# Substitutions in a minibinder against a JAB domain-containing protein

The target is a JAB domain-containing protein from Bdellovibrionales.

Target sequence: MSTAVCLSNSQLSFKYFQKYIKNDVEEVWVVALNSHKNPLKTQCIFKGTVDCCILHPRDIFRFAYKENASGIIIAHNHPSQYPQPSKEDVLITKKLKKASYFLNLPLIDHIIISATTYFSFADNGWPKNYSSSSSIKIGL

Starting binder sequence: NSPLERAFRGPDGRDRPTPEQERLLRRLQFSLRERAAAGGDEARRDRHINLLFDTLLELTQTMEGNQPARDRILAEVLAEYRALQ

Co-folded model of the target and the binder:
Amino acid sequence: MSTAVCLSNSQLSFKYFQKYIKNDVEEVWVVALNSHKNPLKTQCIFKGTVDCCILHPRDIFRFAYKENASGIIIAHNHPSQYPQPSKEDVLITKKLKKASYFLNLPLIDHIIISATTYFSFADNGWPKNYSSSSSIKIGL
Amino acid sequence: NSPLERAFRGPDGRDRPTPEQERLLRRLQFSLRERAAAGGDEARRDRHINLLFDTLLELTQTMEGNQPARDRILAEVLAEYRALQ
Repeated sequence: MSTAVCLSNSQLSFKYFQKYIKNDVEEVWVVALNSHKNPLKTQCIFKGTVDCCILHPRDIFRFAYKENASGIIIAHNHPSQYPQPSKEDVLITKKLKKASYFLNLPLIDHIIISATTYFSFADNGWPKNYSSSSSIKIGL
Repeated sequence: NSPLERAFRGPDGRDRPTPEQERLLRRLQFSLRERAAAGGDEARRDRHINLLFDTLLELTQTMEGNQPARDRILAEVLAEYRALQ
């Protein structure tokens, strides 16, 4: 009997989240992972249109810390079933990736799911502007 | 000195918080104490957990370039947060 699940790539993550995400409303789900990328707990954090003013990093990271996560994957669906990220998806992804850096809790992937396809930020490249070096003033 | 101030300063005491960082450290400690005091009051627990994580994110952003101090703070806060859950 094998109960171990390892979310080592975006295809595996897609299949994992398909059993949680339904096609009737936009939902945001988070999985807390151990250091072997095995799920510890999976939770719906938000229901409704993704909006960077409403979906806040603290909601995701308080969950992740509560579950003693070594990393997280975030997934959501689009009502259109077109998996390309919206501008709001890009903005929230920038915000979450930055927060993950400062809180030292890796955001391993953010995937956008339709019924048959998905988009992975990890596979396609993370949005720019998490640079810590944009205009560094060095105090030595 | 609070445990968080000691964690910030490190074993040698070399890392000195700025006045802004001192304020944030006090707010972190306050949020942990208030979370502990909340008991079964879910709304109060949630308020102070939110304050904790908002403050933690704010503090760690001021600590870019000092990863060892950031890591000590995260370790201390995480240990206390888990103990309260």

All structures and binding outcomes here are computed predictions, not measurements.

## Step 1: T60Y+Q61F

Binder residues Thr60 and Gln61, in helix 3, both rest against the target's Phe102. If the binder is given T60Y+Q61F, it will likely bind far worse. No reliable pose emerges, perhaps because two added rings crowd this site. The starting design remains the parent.

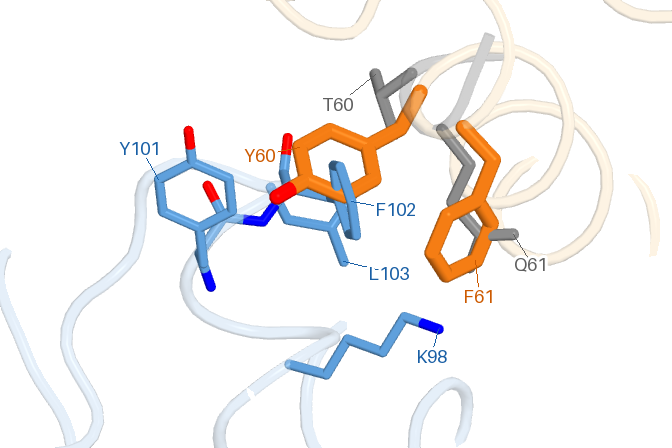
T60Y+Q61F laid onto the parent's pose near target Phe102 and Leu103, with old side chains gray, new ones orange and target residues blue. Throughout, dashed lines are the polar contacts of just the one model drawn; the discussion ignores those that don't recur across predictions.

## Step 2: D71A+E80A

In binder helix 4, Asp71 grazes target Asn104, while Glu80 has no lasting target contact. Of the two designs, the better predicted binder is the variant, which becomes the parent. Neither alanine holds a contact, but binder Arg70 leaves target Asn104 and the Tyr101 backbone to lie against Phe102. Alanine favors helices, so the gain may come from a steadier helix 4.

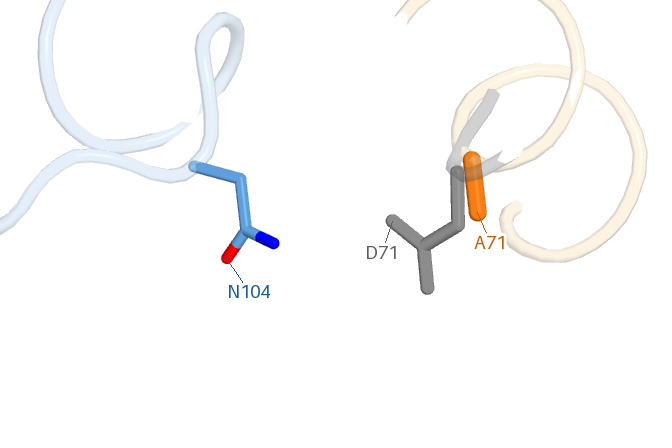
D71A beside target Asn104.

## Step 3: F8A+T60V

Phe8, in binder helix 1, makes no steady contact with the target, and Thr60 touches target Phe102. The F8A+T60V variant is predicted to engage the target less strongly than the parent does, and is dropped. Val60 still meets Phe102, but binder Phe53 loses its packing on target Arg58 and Phe61. Removing the Phe8 ring may disturb the binder's fold, though neither substitution is tested alone.

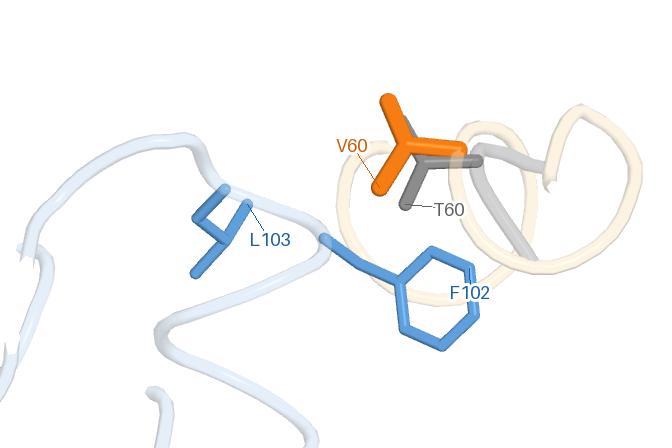
T60V with target Phe102 and Leu103.

## Step 4: L57Y+T60V+A69S

In binder helix 3, Leu57 lies against target Ala99 and Leu103, and Thr60 against Phe102. Ala69, in helix 4, has no stable target contact. Introduced into the parent, L57Y+T60V+A69S produces a predicted gain in binding, and all three are carried forward.

Tyr57 keeps the leucine's partners and also reaches target Arg58, Val60 stays on Phe102, and Ser69 remains off the interface. The pose shifts, moving binder Asp46 and Ile49 from target Arg62 to Lys66. The larger ring plausibly covers more of the target's nonpolar surface. T60V has now appeared in both a loss and a gain, so its own effect is unresolved.

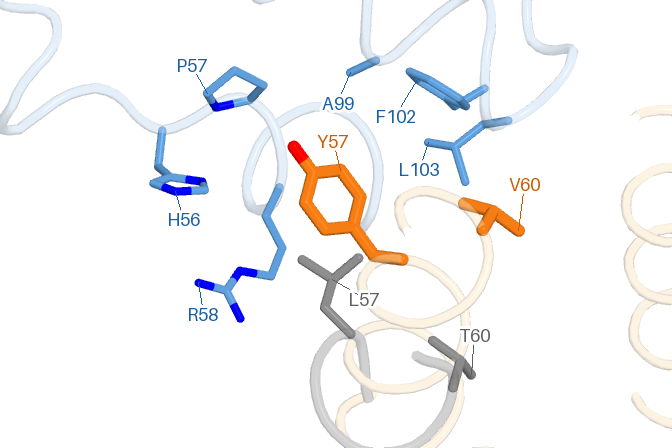
L57Y+T60V among target Pro57, Arg58, Ala99, Phe102 and Leu103.

## Step 5: Y57N+R70K

The binder's Tyr57 contacts target Arg58, Ala99 and Leu103. Its Arg70 hydrogen-bonds to target Tyr101 and the Phe102 backbone, and also leans on Phe102. Comparing Y57N+R70K with the parent, the predicted advantage goes to the parent by a wide margin. The variant finds no dependable pose and is discarded. Small, polar asparagine probably cannot replace a ring on this nonpolar patch, and lysine may also contribute.

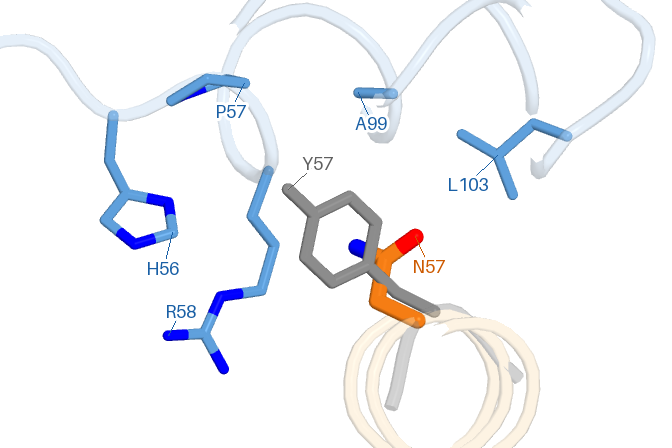
Y57N laid onto the parent's pose near target Arg58, Ala99 and Leu103.

## Step 6: E64D+R82H

Glu64, in the binder's loop after helix 3, lies against target Phe102, and Arg82 in helix 4 brushes target Asn68. Given E64D+R82H, the binder is expected to bind much worse, so the parent stays. Asp64 still touches Phe102, and His82 packs on Asn68 and hydrogen-bonds to it, while binder Asn50 loses its packing on target Arg62. These small changes do not explain so large a loss.

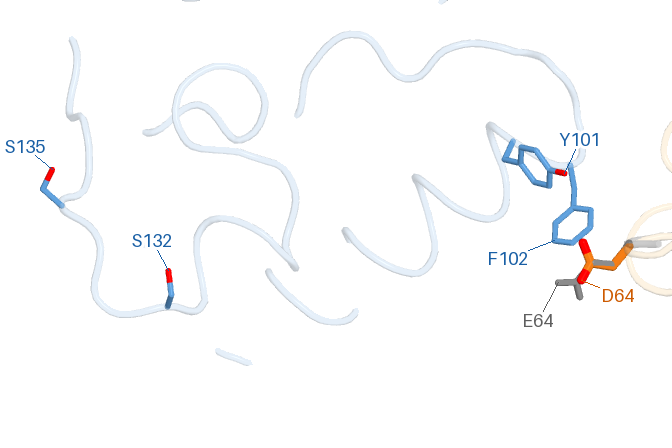
E64D with target Tyr101, Phe102, Ser132 and Ser135.

## Step 7: Y57F+V60T+L74I

Binder Tyr57 spans target Arg58, Ala99 and Leu103, Val60 meets Phe102, and Leu74 in helix 4 meets Leu103. Between parent and variant, the parent is by far the better predicted binder and is retained. The variant has no trustworthy pose. Each substitution looks conservative, but together they remove one hydroxyl, add another and move a side-chain branch, which may spoil a close fit.

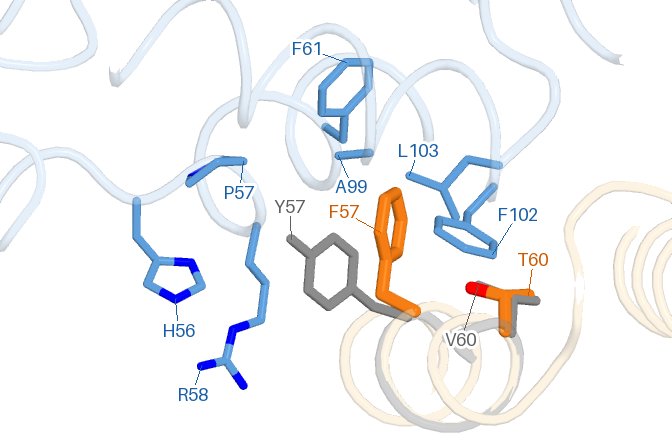
Y57F+V60T laid onto the parent's pose near target Arg58, Ala99, Phe102 and Leu103.

## Step 8: I49R+E64K

Ile49, in binder helix 3, rests on target Lys66, and binder Glu64 on target Phe102. The I49R+E64K variant is modelled as engaging the target far less strongly, and is set aside. No pose is well supported. Charge repulsion is a likely cause, since both substitutions make the binder more positive and Arg49 would face target Arg62 and Lys66.

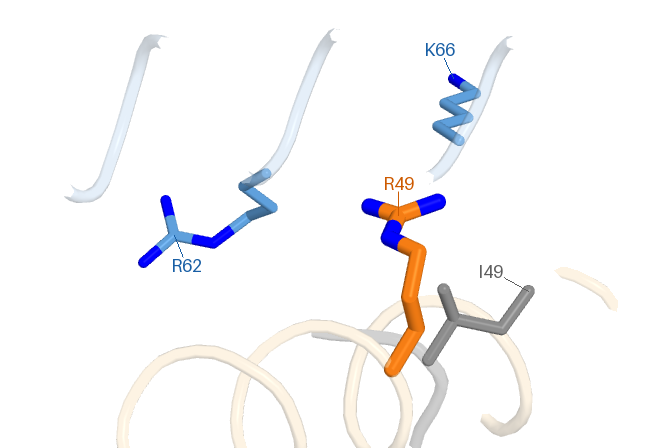
I49R with target Arg62 and Lys66.

## Step 9: F53L+L74F

Phe53, in binder helix 3, nestles among target Arg58, Phe61, Arg62, Tyr65 and Leu103. Binder Leu74 also touches Leu103. Placed in the parent, F53L+L74F produces a large predicted loss and is rejected. The complex has no reliable pose. Leucine probably underfills the site of Phe53, and a ring added at 74 does not make up for it.

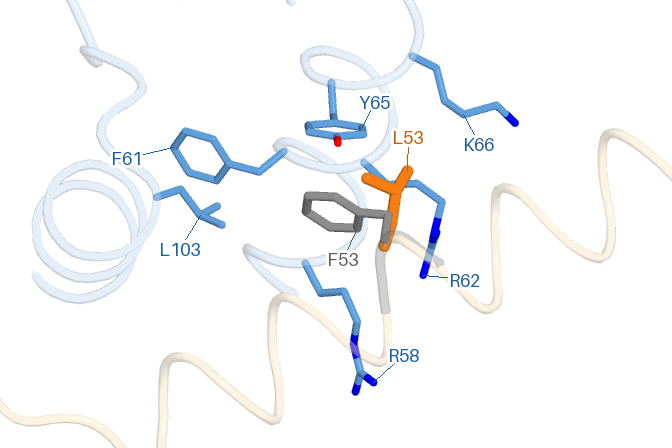
F53L laid onto the parent's pose among target Arg58, Phe61, Arg62, Tyr65 and Leu103.

## Step 10: N50D+F53V

Asn50, in binder helix 3, packs against target Arg62 and hydrogen-bonds to Lys66, one turn from the binder's central Phe53. For N50D+F53V against the parent, predicted binding heavily favors the parent, which stays. The variant lacks a convincing pose. Aspartate might suit its basic neighbors, but any benefit is probably outweighed by trading a broad ring for a short valine.

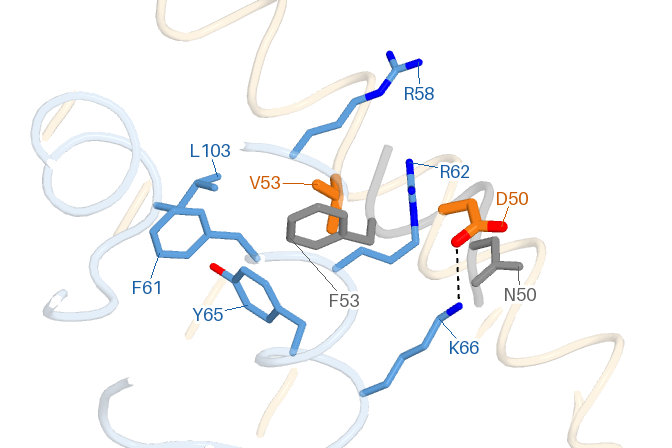
N50D+F53V near target Arg58, Phe61, Arg62, Tyr65 and Lys66.

## Step 11: F53A+D54F+R70T

Next to binder Phe53 and its cluster of partners, Asp54 touches target Arg58 and forms a salt bridge with Arg62. Binder Arg70 hydrogen-bonds to target Tyr101 and Phe102. With F53A+D54F+R70T, the binder will likely bind far worse, and the parent is kept. No dependable pose is found. A ring at 54 points in a different direction around the helix, so it probably cannot fill the gap at 53, and it also removes a complementary charge.

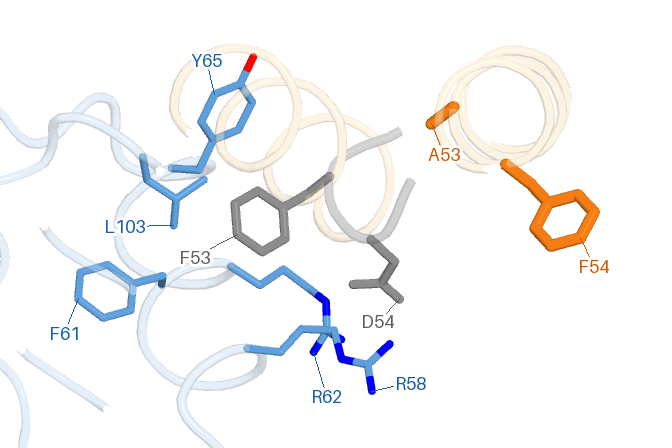
F53A+D54F laid onto the parent's pose near target Arg58, Phe61, Arg62 and Tyr65.

## Step 12: G65P+R70V

Gly65, in the binder's loop, has no persistent target contact, while Arg70 makes its hydrogen bonds to target Tyr101 and the Phe102 backbone. Of the two designs, the variant is the better predicted binder and becomes the parent.

Pro65 just reaches target Phe102, and Val70 makes no steady contact. The pose shifts, returning binder Asp46 and Ile49 to target Arg62, and Asn50 to Arg58. Proline may stiffen the loop, though the pair cannot be separated. The Arg70 hydrogen bonds are dispensable here, which suggests that the losses in steps 5 and 11 owe more to the accompanying substitutions.

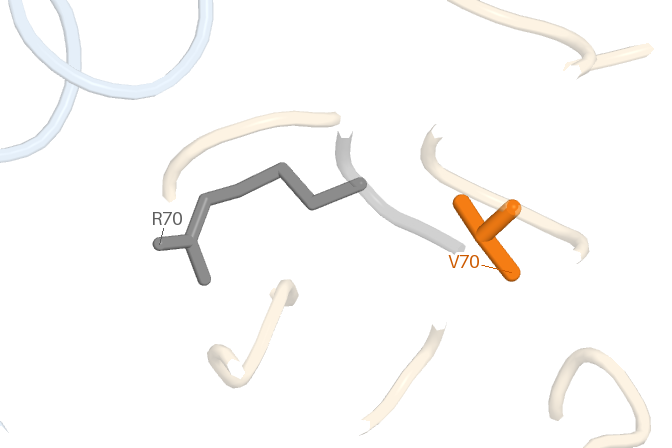
R70V with the old binder laid onto the new pose, and no target residue near enough to draw.

## Step 13: I49E+L78Y

Binder Ile49 lies on target Arg62, and Leu78 in helix 4 touches both Tyr65 and Leu103 of the target. The I49E+L78Y variant is predicted to engage the target less strongly and is not kept. Glu49 gains salt bridges to target Arg62 and Lys66. Tyr78 keeps Tyr65 and hydrogen-bonds to Asn68, but yields Leu103 to binder Leu74, while binder Arg82 loses Tyr65. The new polar contacts may not repay the cost of shedding water and rearranging the packing.

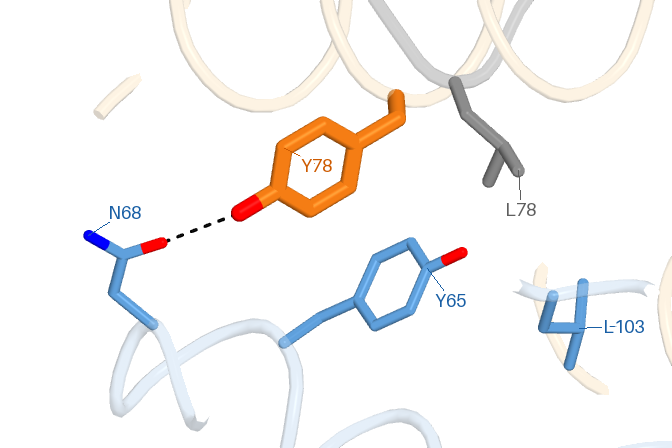
L78Y with target Tyr65, Asn68 and Leu103.

## Step 14: N50G+L56M+Y81L

In binder helix 3, Asn50 touches target Arg58 and hydrogen-bonds to Arg62, and Leu56 meets Leu103. Tyr81, in helix 4, rests on target Tyr65. Introduced into the parent, N50G+L56M+Y81L produces a predicted loss and is dropped.

Met56 and Leu81 keep their partners, with Leu81 adding a backbone hydrogen bond to Tyr65, but Gly50 hardly reaches Arg62. Despite new contacts at target Lys98, the salt bridge from binder Asp46 to Arg62 disappears. A weaker hold on that arginine and a helix loosened by glycine are plausible causes.

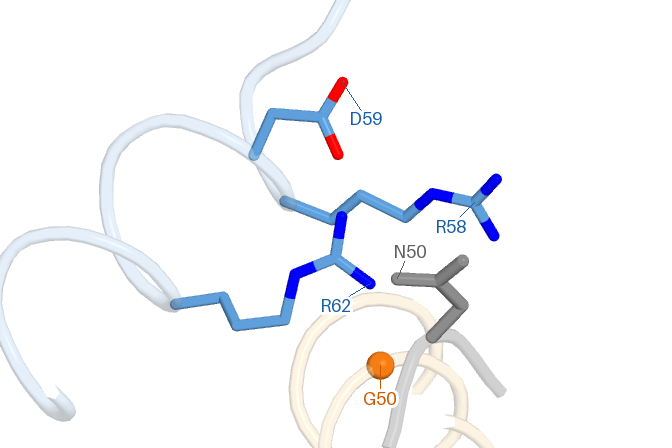
N50G near target Arg58, Asp59 and Arg62.

## Step 15: Q29G+I73V

Neither Gln29 in binder helix 2 nor Ile73 in helix 4 keeps contact with the target. In predicted binding, Q29G+I73V versus the parent is roughly a tie, so the parent stands. Both new residues also stay off the interface, which probably explains the tolerance.

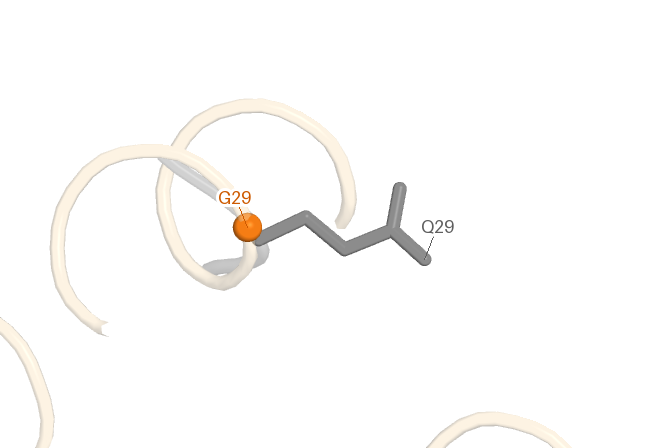
Q29G, with no target residue close enough to draw.

## Step 16: L56N+Q61I+E64Q

Binder Leu56 contacts target Leu103, and Glu64 skims Phe102. Binder Gln61 lies along target Lys95, hydrogen-bonds to its backbone, and makes a backbone hydrogen bond to Lys98. If given L56N+Q61I+E64Q, the binder will likely bind much worse, so the parent continues. No pose is reliable. Asparagine puts a polar group against a leucine, and isoleucine cannot form glutamine's side-chain hydrogen bond; either could contribute.

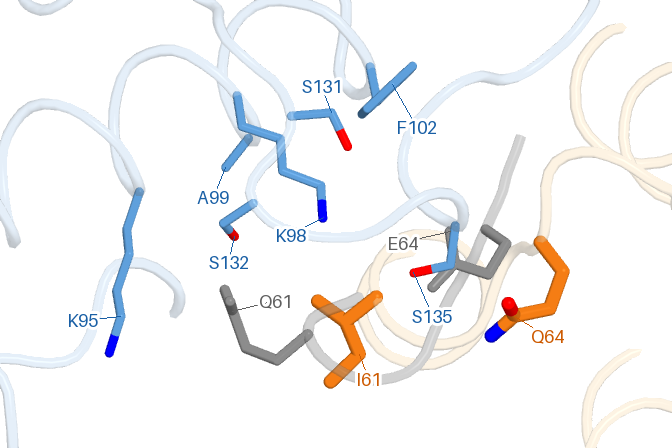
Q61I+E64Q near target Lys95, Lys98, Ala99 and Phe102.

## Step 17: F53V+L78K+Y81D

The binder's Phe53, Leu78 and Tyr81 all press on target Tyr65. Phe53 also contacts Arg58, Phe61 and Arg62, and Leu78 reaches Leu103. Of parent and variant, the parent is much the better predicted binder and is retained. The variant has no credible pose, probably because a smaller side chain and two charges dismantle the hydrophobic cover over Tyr65.

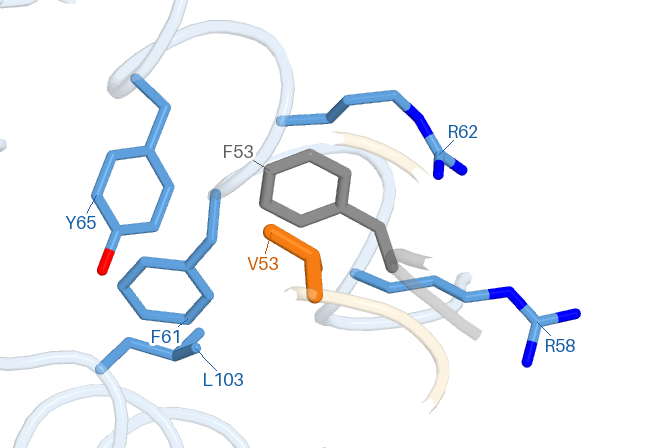
F53V among target Arg58, Phe61, Arg62, Tyr65 and Leu103.

## Step 18: N50S+Y81F

Binder Asn50 lies against target Arg58 and hydrogen-bonds to Arg62, while Tyr81 packs against target Tyr65. The N50S+Y81F variant is predicted to engage the target far less strongly, and the parent is kept. Ser50 and Phe81 preserve these same interactions, so the contacts leave the loss unexplained.

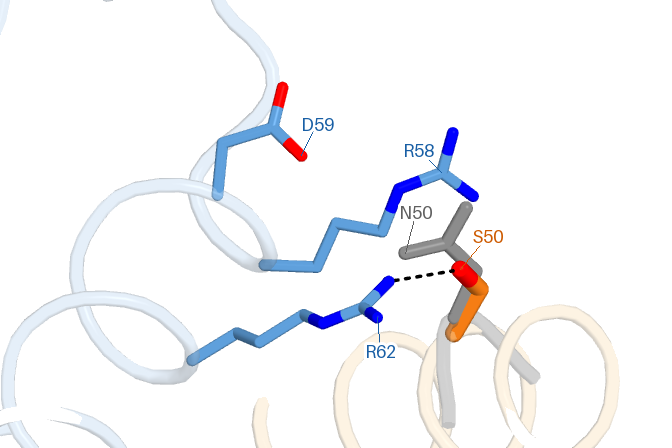
N50S near target Arg58, Asp59 and Arg62.

## The final design

The best design is the variant from step 12, carrying L57Y+T60V+G65P+A69S+R70V+D71A+E80A. It is predicted to bind far better than the starting design, with a confidently modelled interface.

Final binder sequence: NSPLERAFRGPDGRDRPTPEQERLLRRLQFSLRERAAAGGDEARRDRHINLLFDTLYELVQTMEPNQPSVARILAEVLAAYRALQ

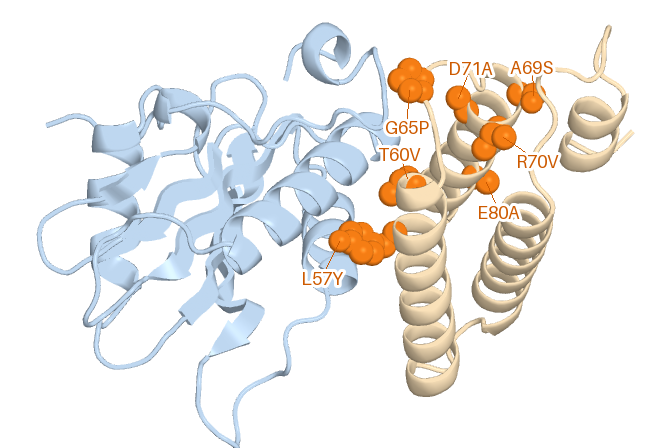
The final complex, with the target pale blue, the binder pale orange and side chains that differ from the start as orange spheres.

## What this target wants from a binder

The predictions favor hydrophobic packing from binder helices 3 and 4 across two target helices. At the center, they favor phenylalanine at binder position 53, against target Arg58, Phe61, Arg62 and Tyr65. Tyr57 adds a ring over target Pro57, Phe61 and Ala99. The binder's nonpolar Leu56, Val60, Met63 and Leu74 cover target Phe102 and Leu103, while its Leu78 and Tyr81 cover target Tyr65.

Around this core, the favored residues are polar. Binder Asp46 and Asp54 pair with target Arg62 and Arg58, respectively, and Asn50 hydrogen-bonds to Arg62 alongside the packing of Ile49. Binder Gln61 and Arg82 form hydrogen bonds at the edges, to the target's Lys95 backbone and Asn68. The predictions also accommodate proline at binder position 65, valine at 70 and alanine at 71 and 80, with little direct contact.

They disfavor shrinking binder Phe53, placing rings at both 60 and 61, putting polar groups at 56 or 78, and adding positive charge opposite the target's basic residues. Extra salt bridges or hydrogen bonds do not guarantee a predicted gain. Because every step combines substitutions, each of these preferences is an inference from the overall pattern.